# Nanobody variants against a RelE/ParE family toxin

The surface this nanobody covers is largely helical, with acidic and basic side chains set around exposed hydrophobic ones, and strands along one edge. It belongs to a type II toxin-antitoxin system RelE/ParE family toxin from Enterobacterales.

Target sequence: MASKVLWADKALSDRETIFESNDKVSGLSYAKSEDAKIKRAVSTIKRNNKVGRNDLDERGYVYVLPKRYKILYRLTEDHIFIERVFY

Starting nanobody (VHH, 123 residues): EVQLLESGGGEVQPGGSLRLSCAASGFIFMIWPMSWYRQAPGKQREWVSTINDDGDTAYAESVKGRFTISRDNAKNTLYLQMSSLRAEDTAVYYCAKLFNVGLGGPNPIPDYWGQGTLVTVKP

The two are predicted to dock like this:
């Protein structure tokens, strides 16, 4: 059974900040494309929950898109919790 | 600044239908989960339905099968299609931008509310 993905409010705000910065610099189409990369990375985490590096604590993971974004997430029994998105 | 403007309320007979709309501005609509809440006279505001950015939906038990939440990210608009309306659905309906449910918070508290639109189901 696939785990449910939940986004922390701070992670949604991170996405919004990244979106706004990309839109300002390179336009709406580019901003949408970059946000889609973040969402695809989360889909990868959903398919393979331990794909990230387990460096923070026993349930904390960081998934790194090379030269782009880092996604901090945490696993519980039922959920994948996306805590932050870093540029 | 965040603005949420509900519309589409009115009077309807039992068994009837209404479609509510909420025009959103001041934030990147397509990223945020959005919800409908309602408040009947003399009662606490209660959660009705939520839709996230992927289109996944959830409904209160009292409205499952009768209400459909949807969104149009190109128009920055949230919708609630209400069918098979009953007297107990009479309430002011609010559009809400909510914080997502975190691992420590299964009952999100919306950050922003609209002014509301009144739905009256006549006996």
């Amino acid at each position: 059974m696939a785990s449910k993905v939940l986004w922390a409010d701070k992670a949604l705000s991170d996405r919004e900040t990244i979106f706004e910065s990309n839109d300002k610099v390179s336009g709406l189409s580019y901003a949408k494309s970059e946000d889609a990369k973040i969402k695809r990375a989360v889909s990868t985490i959903k398919r393979n929950n331990k794909v990230g590096r387990n460096d923070l604590d026993e349930r904390g993971y960081v998934y790194v898109l090379p030269k782009r974004y880092k996604i901090l997430y945490r696993l519980t029994e039922d959920h994948i919790f996306i805590e932050r998105v870093f540029y | 600044e965040v603005q949420l403007l509900e519309s589409g309320g009115g009077e309807v007979q039992p068994g009837g239908s209404l479609r509510l709309s909420c025009a959103a501005s001041g934030f990147i609509f397509m990223i945020w989960p959005m919800s409908w809440y309602r408040q009947a006279p003399g009662k606490q505001r209660e959660w009705v339905s939520t839709i996230n950015d992927d289109g996944d939906t959830a409904y209160a038990e009292s409205v499952k099968g009768r209400f459909t939440i949807s969104r149009d990210n190109a128009k920055n608009t949230l919708y609630l299609q209400m069918s098979s309306l009953r007297a107990e659905d009479t309430a002011v309906y609010y559009c809400a931008k909510l914080f997502n449910v975190g691992l420590g918070g299964p009952n999100p508290i919306p950050d922003y509310w609209g002014q509301g639109t009144l739905v009256t189901v006549k006996p």

All structures and binding effects here are computed, not measured. Numbering is sequential along each chain and follows no antibody scheme. Each mutant carries one replacement in a nanobody binding loop (CDR1, CDR2 or CDR3) and is compared with the template, the best design so far.

## W32N

Problem: Trp32 in CDR1 rests against the target's Leu12, Ser13 and Glu16, and hydrogen-bonds to that glutamate. Is W32N a neutral change for binding?

Solution: No, it is predicted to be detrimental, so Trp32 stays. The mutant has no reliable modelled pose. Asparagine can form hydrogen bonds, but is probably too small to cover the helix as the indole ring does.

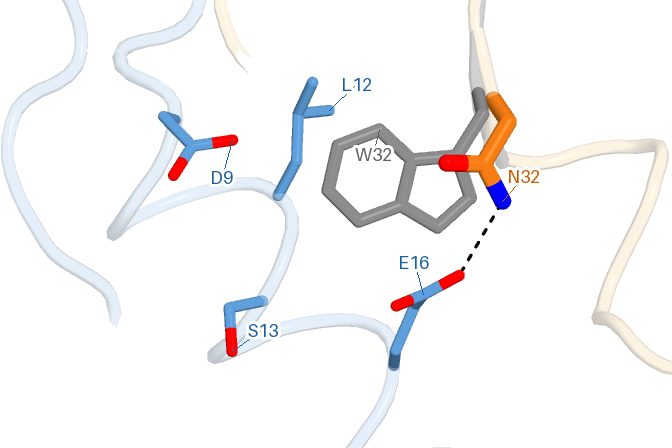
W32N beside target Asp9, Leu12, Ser13 and Glu16, with the old side chain gray, the new one orange and target residues blue. The close-ups each come from a single predicted structure, whose polar contacts are dashed; only those that persist from model to model count as bonds in the text.

## L103I

Problem: Leu103 in CDR3 lies against the target's Thr76 and Phe81. What is the call on L103I: keep, cut or indifferent?

Solution: Indifferent; predicted binding is flat, and the template is unchanged. Isoleucine only grazes target Lys4, which suggests that leucine's particular contacts are dispensable in this template.

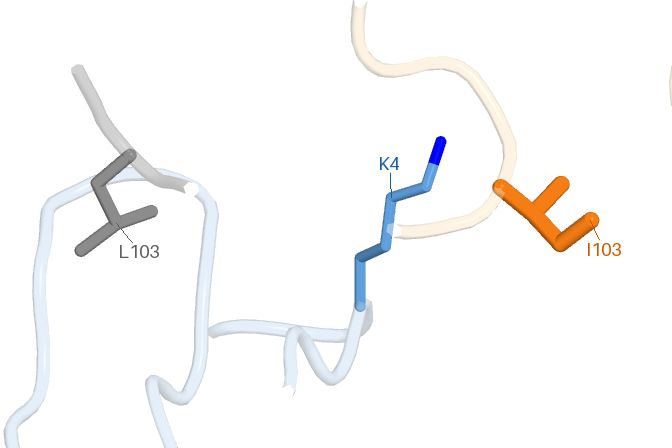
L103I near target Lys4, with the old binder laid onto the new pose.

## W32D

Problem: CDR1's Trp32 covers target Leu12, Ser13 and Glu16. Which way does affinity move with W32D?

Solution: Sharply downward, by prediction, and the replacement is dropped. No dependable placement emerges. Aspartate gives up the ring as asparagine does, and its negative charge near target Glu16 may explain the heavier penalty.

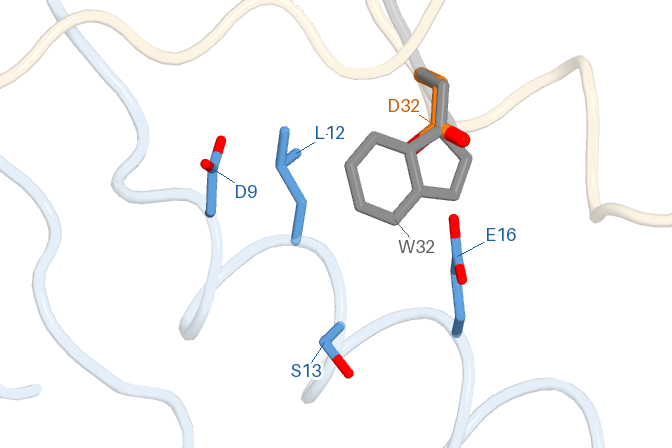
W32D with target Asp9, Leu12, Ser13 and Glu16.

## D53Y

Problem: Asp53 in CDR2 forms salt bridges with the target's Arg15 and Lys39. Assess whether D53Y damages binding.

Solution: It does; predicted binding suffers, and Asp53 remains. The mutant's pose is uncertain, but a bulky, neutral ring presumably cannot stand in for a carboxylate between these positive charges.

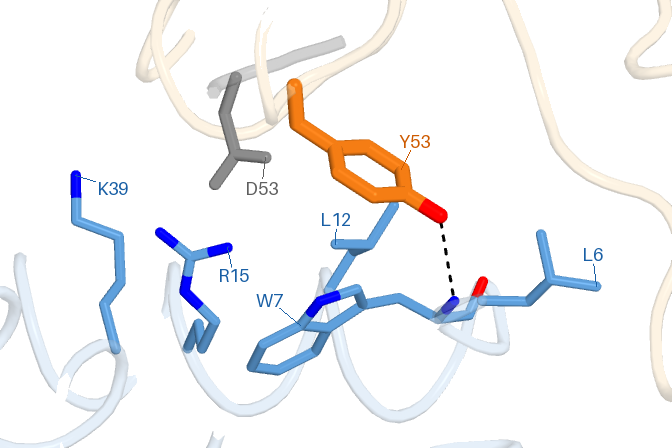
D53Y with target Leu6, Trp7, Leu12, Arg15 and Lys39.

## I28V

Problem: Ile28 in CDR1 touches target Glu16, Phe19 and Glu20, and its backbone hydrogen-bonds to Glu16. Can I order I28V without worrying about losing binding?

Solution: Yes, binding is expected to improve, and this mutant becomes the template. Valine keeps the same contacts with one carbon fewer, while binder Leu103 loses touch with target Phe81. The contacts do not explain the gain.

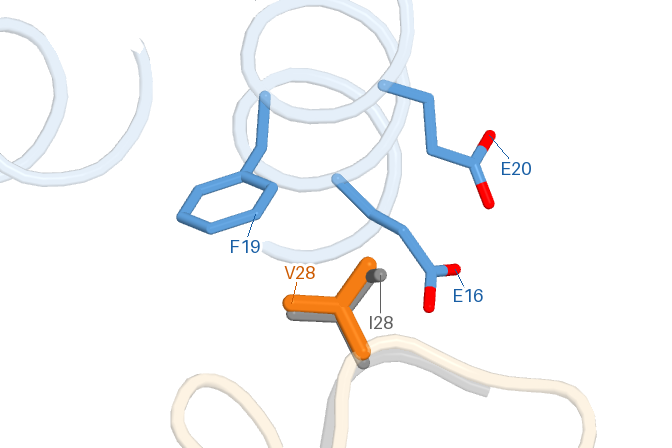
I28V with target Glu16, Phe19 and Glu20.

## D54L

Problem: Asp54 in CDR2 makes a salt bridge with target Lys39. Is D54L neutral as far as binding goes?

Solution: No, it is computed to be highly detrimental and is discarded. The nanobody cannot be placed with confidence. Leucine removes the charge pairing and probably crowds a polar site with a greasy side chain.

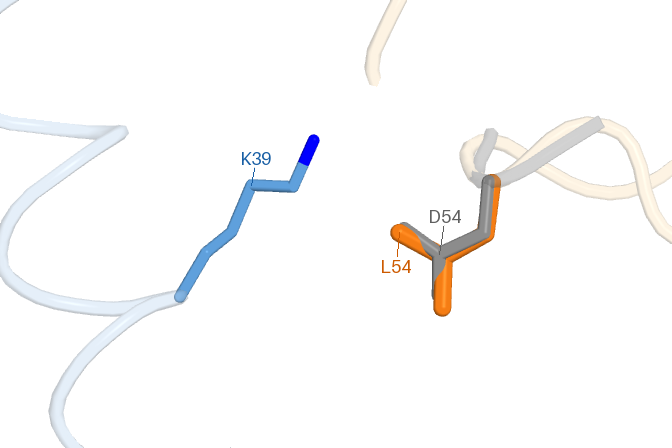
D54L with target Lys39.

## M30F

Problem: Met30 in CDR1 leans on the target's Phe19 and Lys32. Make a call on M30F: keep, cut or indifferent?

Solution: Cut; predicted binding worsens. Phenylalanine still meets target Phe19 but trades Lys32 for Asp35, and binder Ile31 loses its own contact with Phe19. The rigid ring may disturb packing that flexible methionine accommodates.

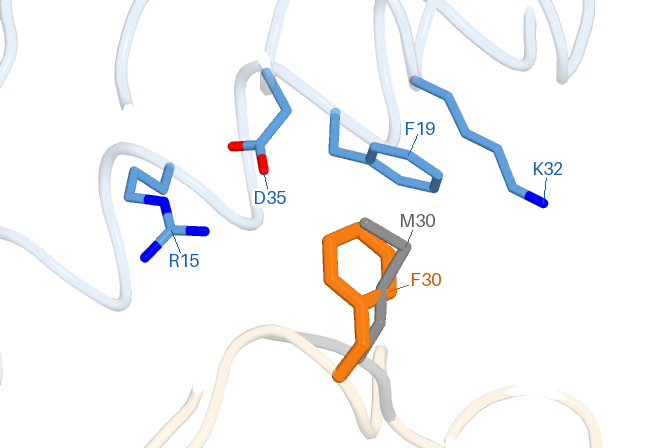
M30F with target Arg15, Phe19, Lys32 and Asp35.

## P33A

Problem: Pro33 in CDR1 sits against target Leu12. In which direction does P33A move affinity?

Solution: Steeply downward in the prediction, so proline is retained. No trustworthy pose results. Proline restricts the backbone, so beyond its own contact it may hold the neighbouring Ile31 and Trp32 in position.

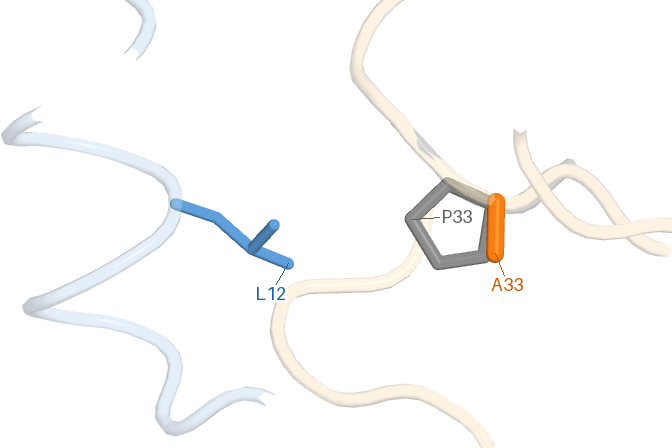
P33A with target Leu12.

## F99K

Problem: Phe99 in CDR3 presses against target Asp9. Assess whether F99K harms binding.

Solution: It doesn't; predicted binding improves, and F99K joins I28V in the template. Lysine only brushes target Asp9 and Leu12. Even without a salt bridge, a positive charge plausibly suits this acidic neighbourhood better than an aromatic ring.

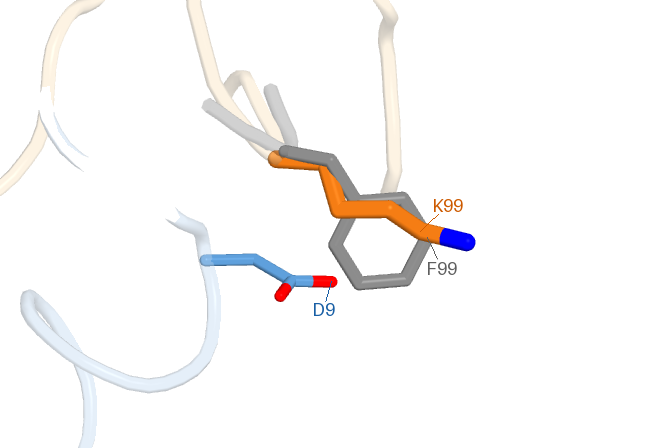
F99K with target Asp9.

## M30S

Problem: CDR1's Met30 reaches target Phe19 and Lys32. Can I order M30S without risking binding?

Solution: No, binding is predicted to drop, so Met30 stays. Serine makes no lasting contact with the target. Taken with M30F, this suggests a need for both hydrophobic reach and flexibility.

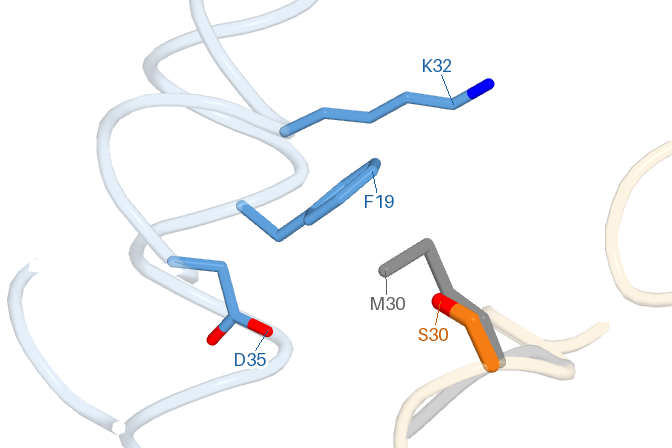
M30S with target Phe19, Lys32 and Asp35.

## G102Y

Problem: Gly102 in CDR3 makes only glancing contact with target Leu6. Is G102Y a neutral replacement?

Solution: Yes, it is predicted to be neutral, and the template keeps glycine. Tyrosine settles against Leu6 on the target's strand, but the added contact may be offset by the loss of glycine's backbone freedom.

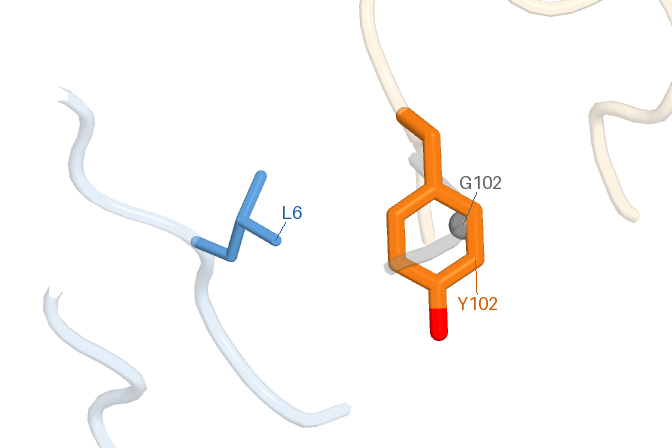
G102Y with target Leu6.

## D54G

Problem: CDR2's Asp54 pairs its charge with target Lys39. What is the verdict on D54G: keep, cut or indifferent?

Solution: Cut; modelled binding worsens. Glycine has no persistent target contact. Both replacements here remove the salt bridge, and glycine may cost less than leucine because it puts no hydrophobic bulk in its place.

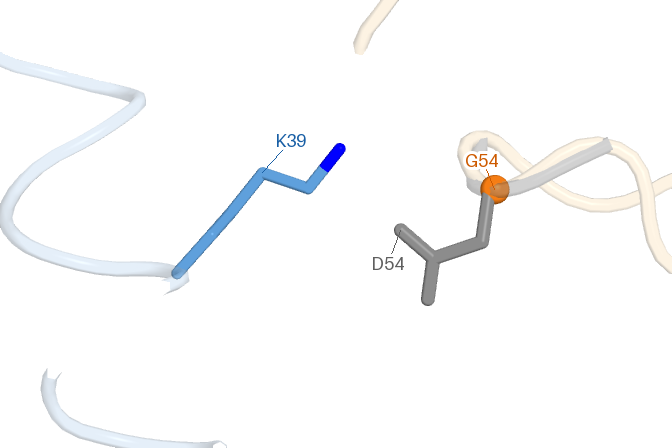
D54G with target Lys39.

## I31D

Problem: Ile31 in CDR1 nestles among target Leu12, Arg15, Glu16 and Phe19. Where does affinity go with I31D?

Solution: Far downward, as computed, and Ile31 is kept. The bound arrangement is uncertain. Although target Arg15 is close, burying a carboxylate beside Phe19 and Glu16 probably costs more than any charge pairing could repay.

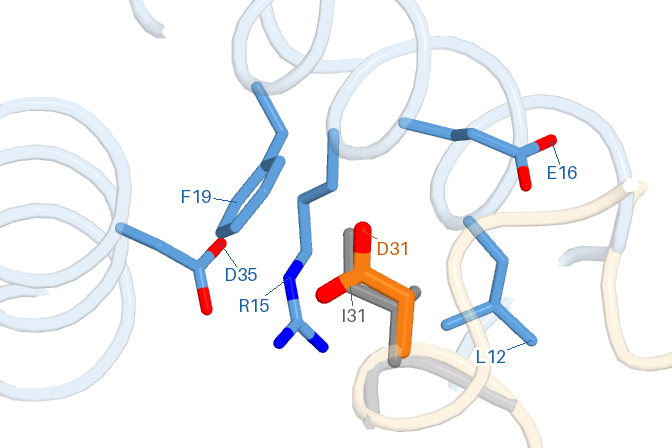
I31D laid onto the earlier design's pose, with target Leu12, Arg15, Glu16, Phe19 and Asp35.

## K99R

Problem: Lys99 in CDR3 lightly touches target Asp9 and Leu12. Judge whether K99R damages binding.

Solution: It doesn't; predicted binding is stable, and lysine stays in the template. Arginine makes fuller contact with target Asp9 to no clear benefit, consistent with charge mattering more than packing here.

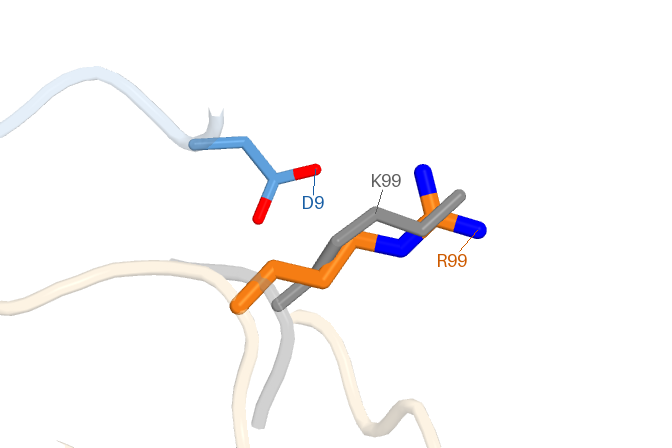
K99R with target Asp9.

## I31P

Problem: CDR1's Ile31 fits against Leu12, Arg15, Glu16 and Phe19 on the target helix. Can I order I31P without fear of weaker binding?

Solution: No, binding is expected to fall sharply, and the template stands. No convincing pose is found. Proline lacks isoleucine's reach and may distort the loop, so being nonpolar is apparently not enough.

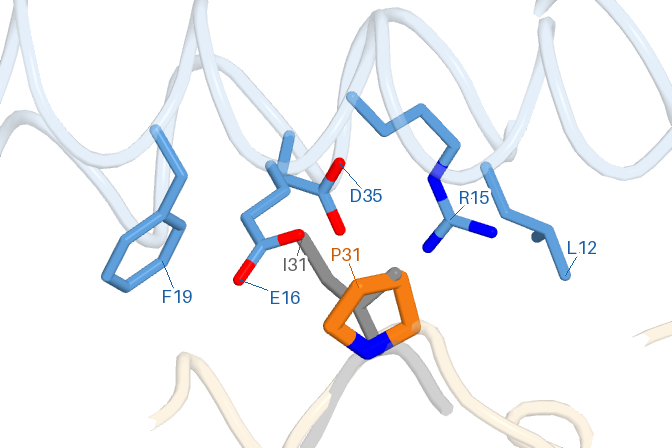
I31P with target Leu12, Arg15, Glu16, Phe19 and Asp35.

## G104Y

Problem: Gly104 in CDR3 just skims target His79. Is G104Y neutral for binding?

Solution: Yes, neutral by prediction, and it is not carried forward. Tyrosine rests on target Thr76. As at binder position 102, there seems to be room for a ring but little reward for it.

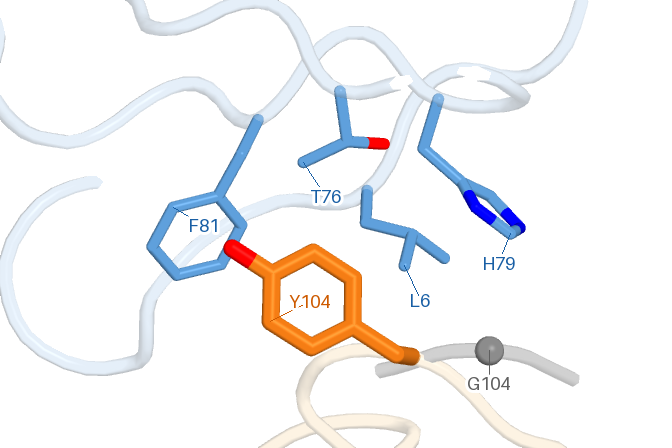
G104Y with target Leu6, Thr76, His79 and Phe81.

## V28P

Problem: Val28 in CDR1 contacts target Glu16, Phe19 and Glu20, with a backbone hydrogen bond to Glu16. Give a call on V28P: keep, cut or indifferent?

Solution: Cut; predicted binding worsens greatly. Proline still touches target Glu16 and Phe19 but loses Glu20 and the hydrogen bond. Binder Met30 and Ile31 pick up target Asp35, while Ile31 leaves target Leu12 and Glu16. Proline has no backbone NH to donate, which likely lets the loop slip.

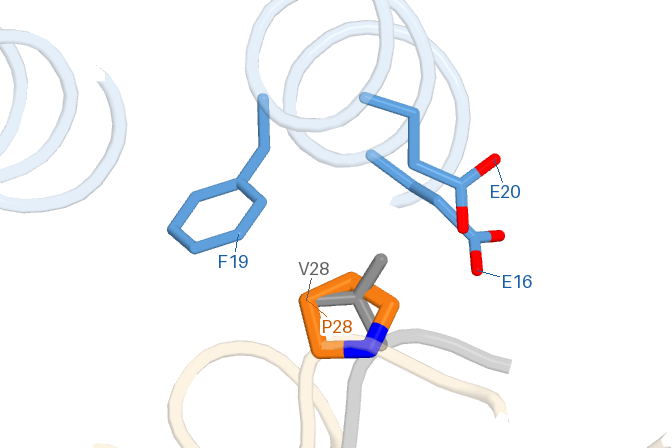
V28P with target Glu16, Phe19 and Glu20.

## N100R

Problem: In the current template, Asn100 in CDR3 only grazes target Trp7 and Asp9. Which way does affinity move with N100R?

Solution: Upward, by prediction, and this mutant becomes the template. Arginine lies along target Ala8 and Asp9 and forms a salt bridge with the aspartate. Binder Leu103 gains contact with target His79, while binder Ile31 loses target Leu12. The new charge pair is the likeliest source of the gain.

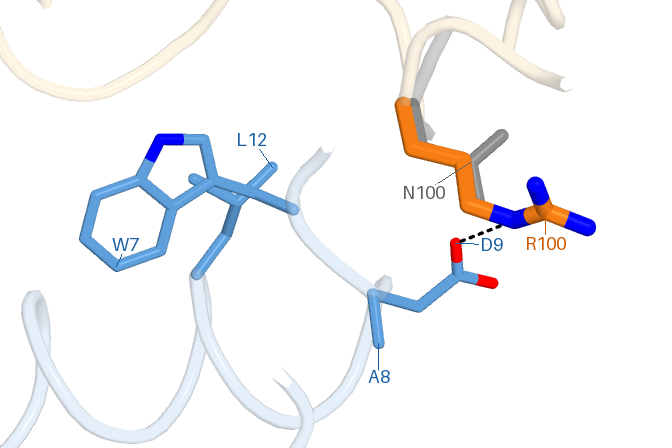
N100R with target Trp7, Ala8, Asp9 and Leu12.

## L103T

Problem: Leu103 in CDR3 now rests on the target's strand residues Leu6 and His79. Assess whether L103T damages binding.

Solution: It does; predicted binding suffers badly, and leucine stays. Threonine holds no stable target contact. Binder Arg100 shifts to target Leu6, giving up Ala8, Asp9 and its salt bridge, while binder Ile31 and Trp32 gain target Leu12 and Asp9, respectively. Since isoleucine is tolerated in an earlier template, hydrophobic bulk here may be what steadies CDR3.

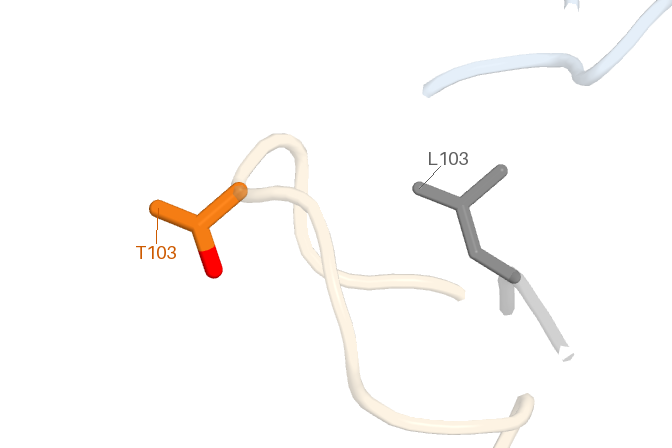
L103T, with the old binder laid onto the new pose.

## The design with I28V, F99K and N100R

The best design of the series carries I28V, F99K and N100R. Its predicted binding is far better than that of the starting nanobody, and its interface is modelled with confidence.

Final sequence: EVQLLESGGGEVQPGGSLRLSCAASGFVFMIWPMSWYRQAPGKQREWVSTINDDGDTAYAESVKGRFTISRDNAKNTLYLQMSSLRAEDTAVYYCAKLKRVGLGGPNPIPDYWGQGTLVTVKP

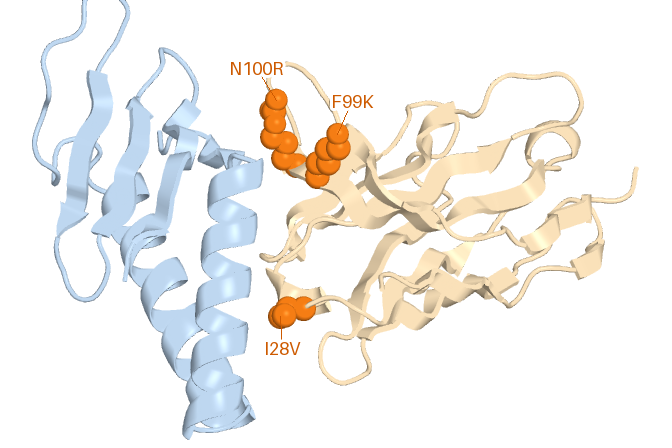
The whole final complex, with the target pale blue, the binder pale orange and the side chains changed by I28V, F99K and N100R as orange spheres.

## What this target wants from a binder

The predictions favor a closely fitted, hydrophobic CDR1 on the target helix from Leu12 to Glu20. On the binder, that means valine at 28 with its backbone free to hydrogen-bond, flexible methionine at 30, branched isoleucine at 31 and tryptophan's broad ring at 32, probably supported by proline at 33.

Around this patch they favor complementary charges: binder aspartates at 53 and 54 for the basic site formed by target Arg15 and Lys39, and, near target Asp9, lysine or arginine at 99 and arginine at 100. A sizeable aliphatic side chain is preferred at binder position 103, where leucine meets target Leu6 and His79.

The predictions argue against small polar or acidic residues at binder positions 30 to 32, phenylalanine at 30, proline at 28 or 31, alanine at 33, threonine at 103 and the loss of either of those CDR2 aspartates. Tyrosine at 102 or 104 adds contact without improving predicted binding.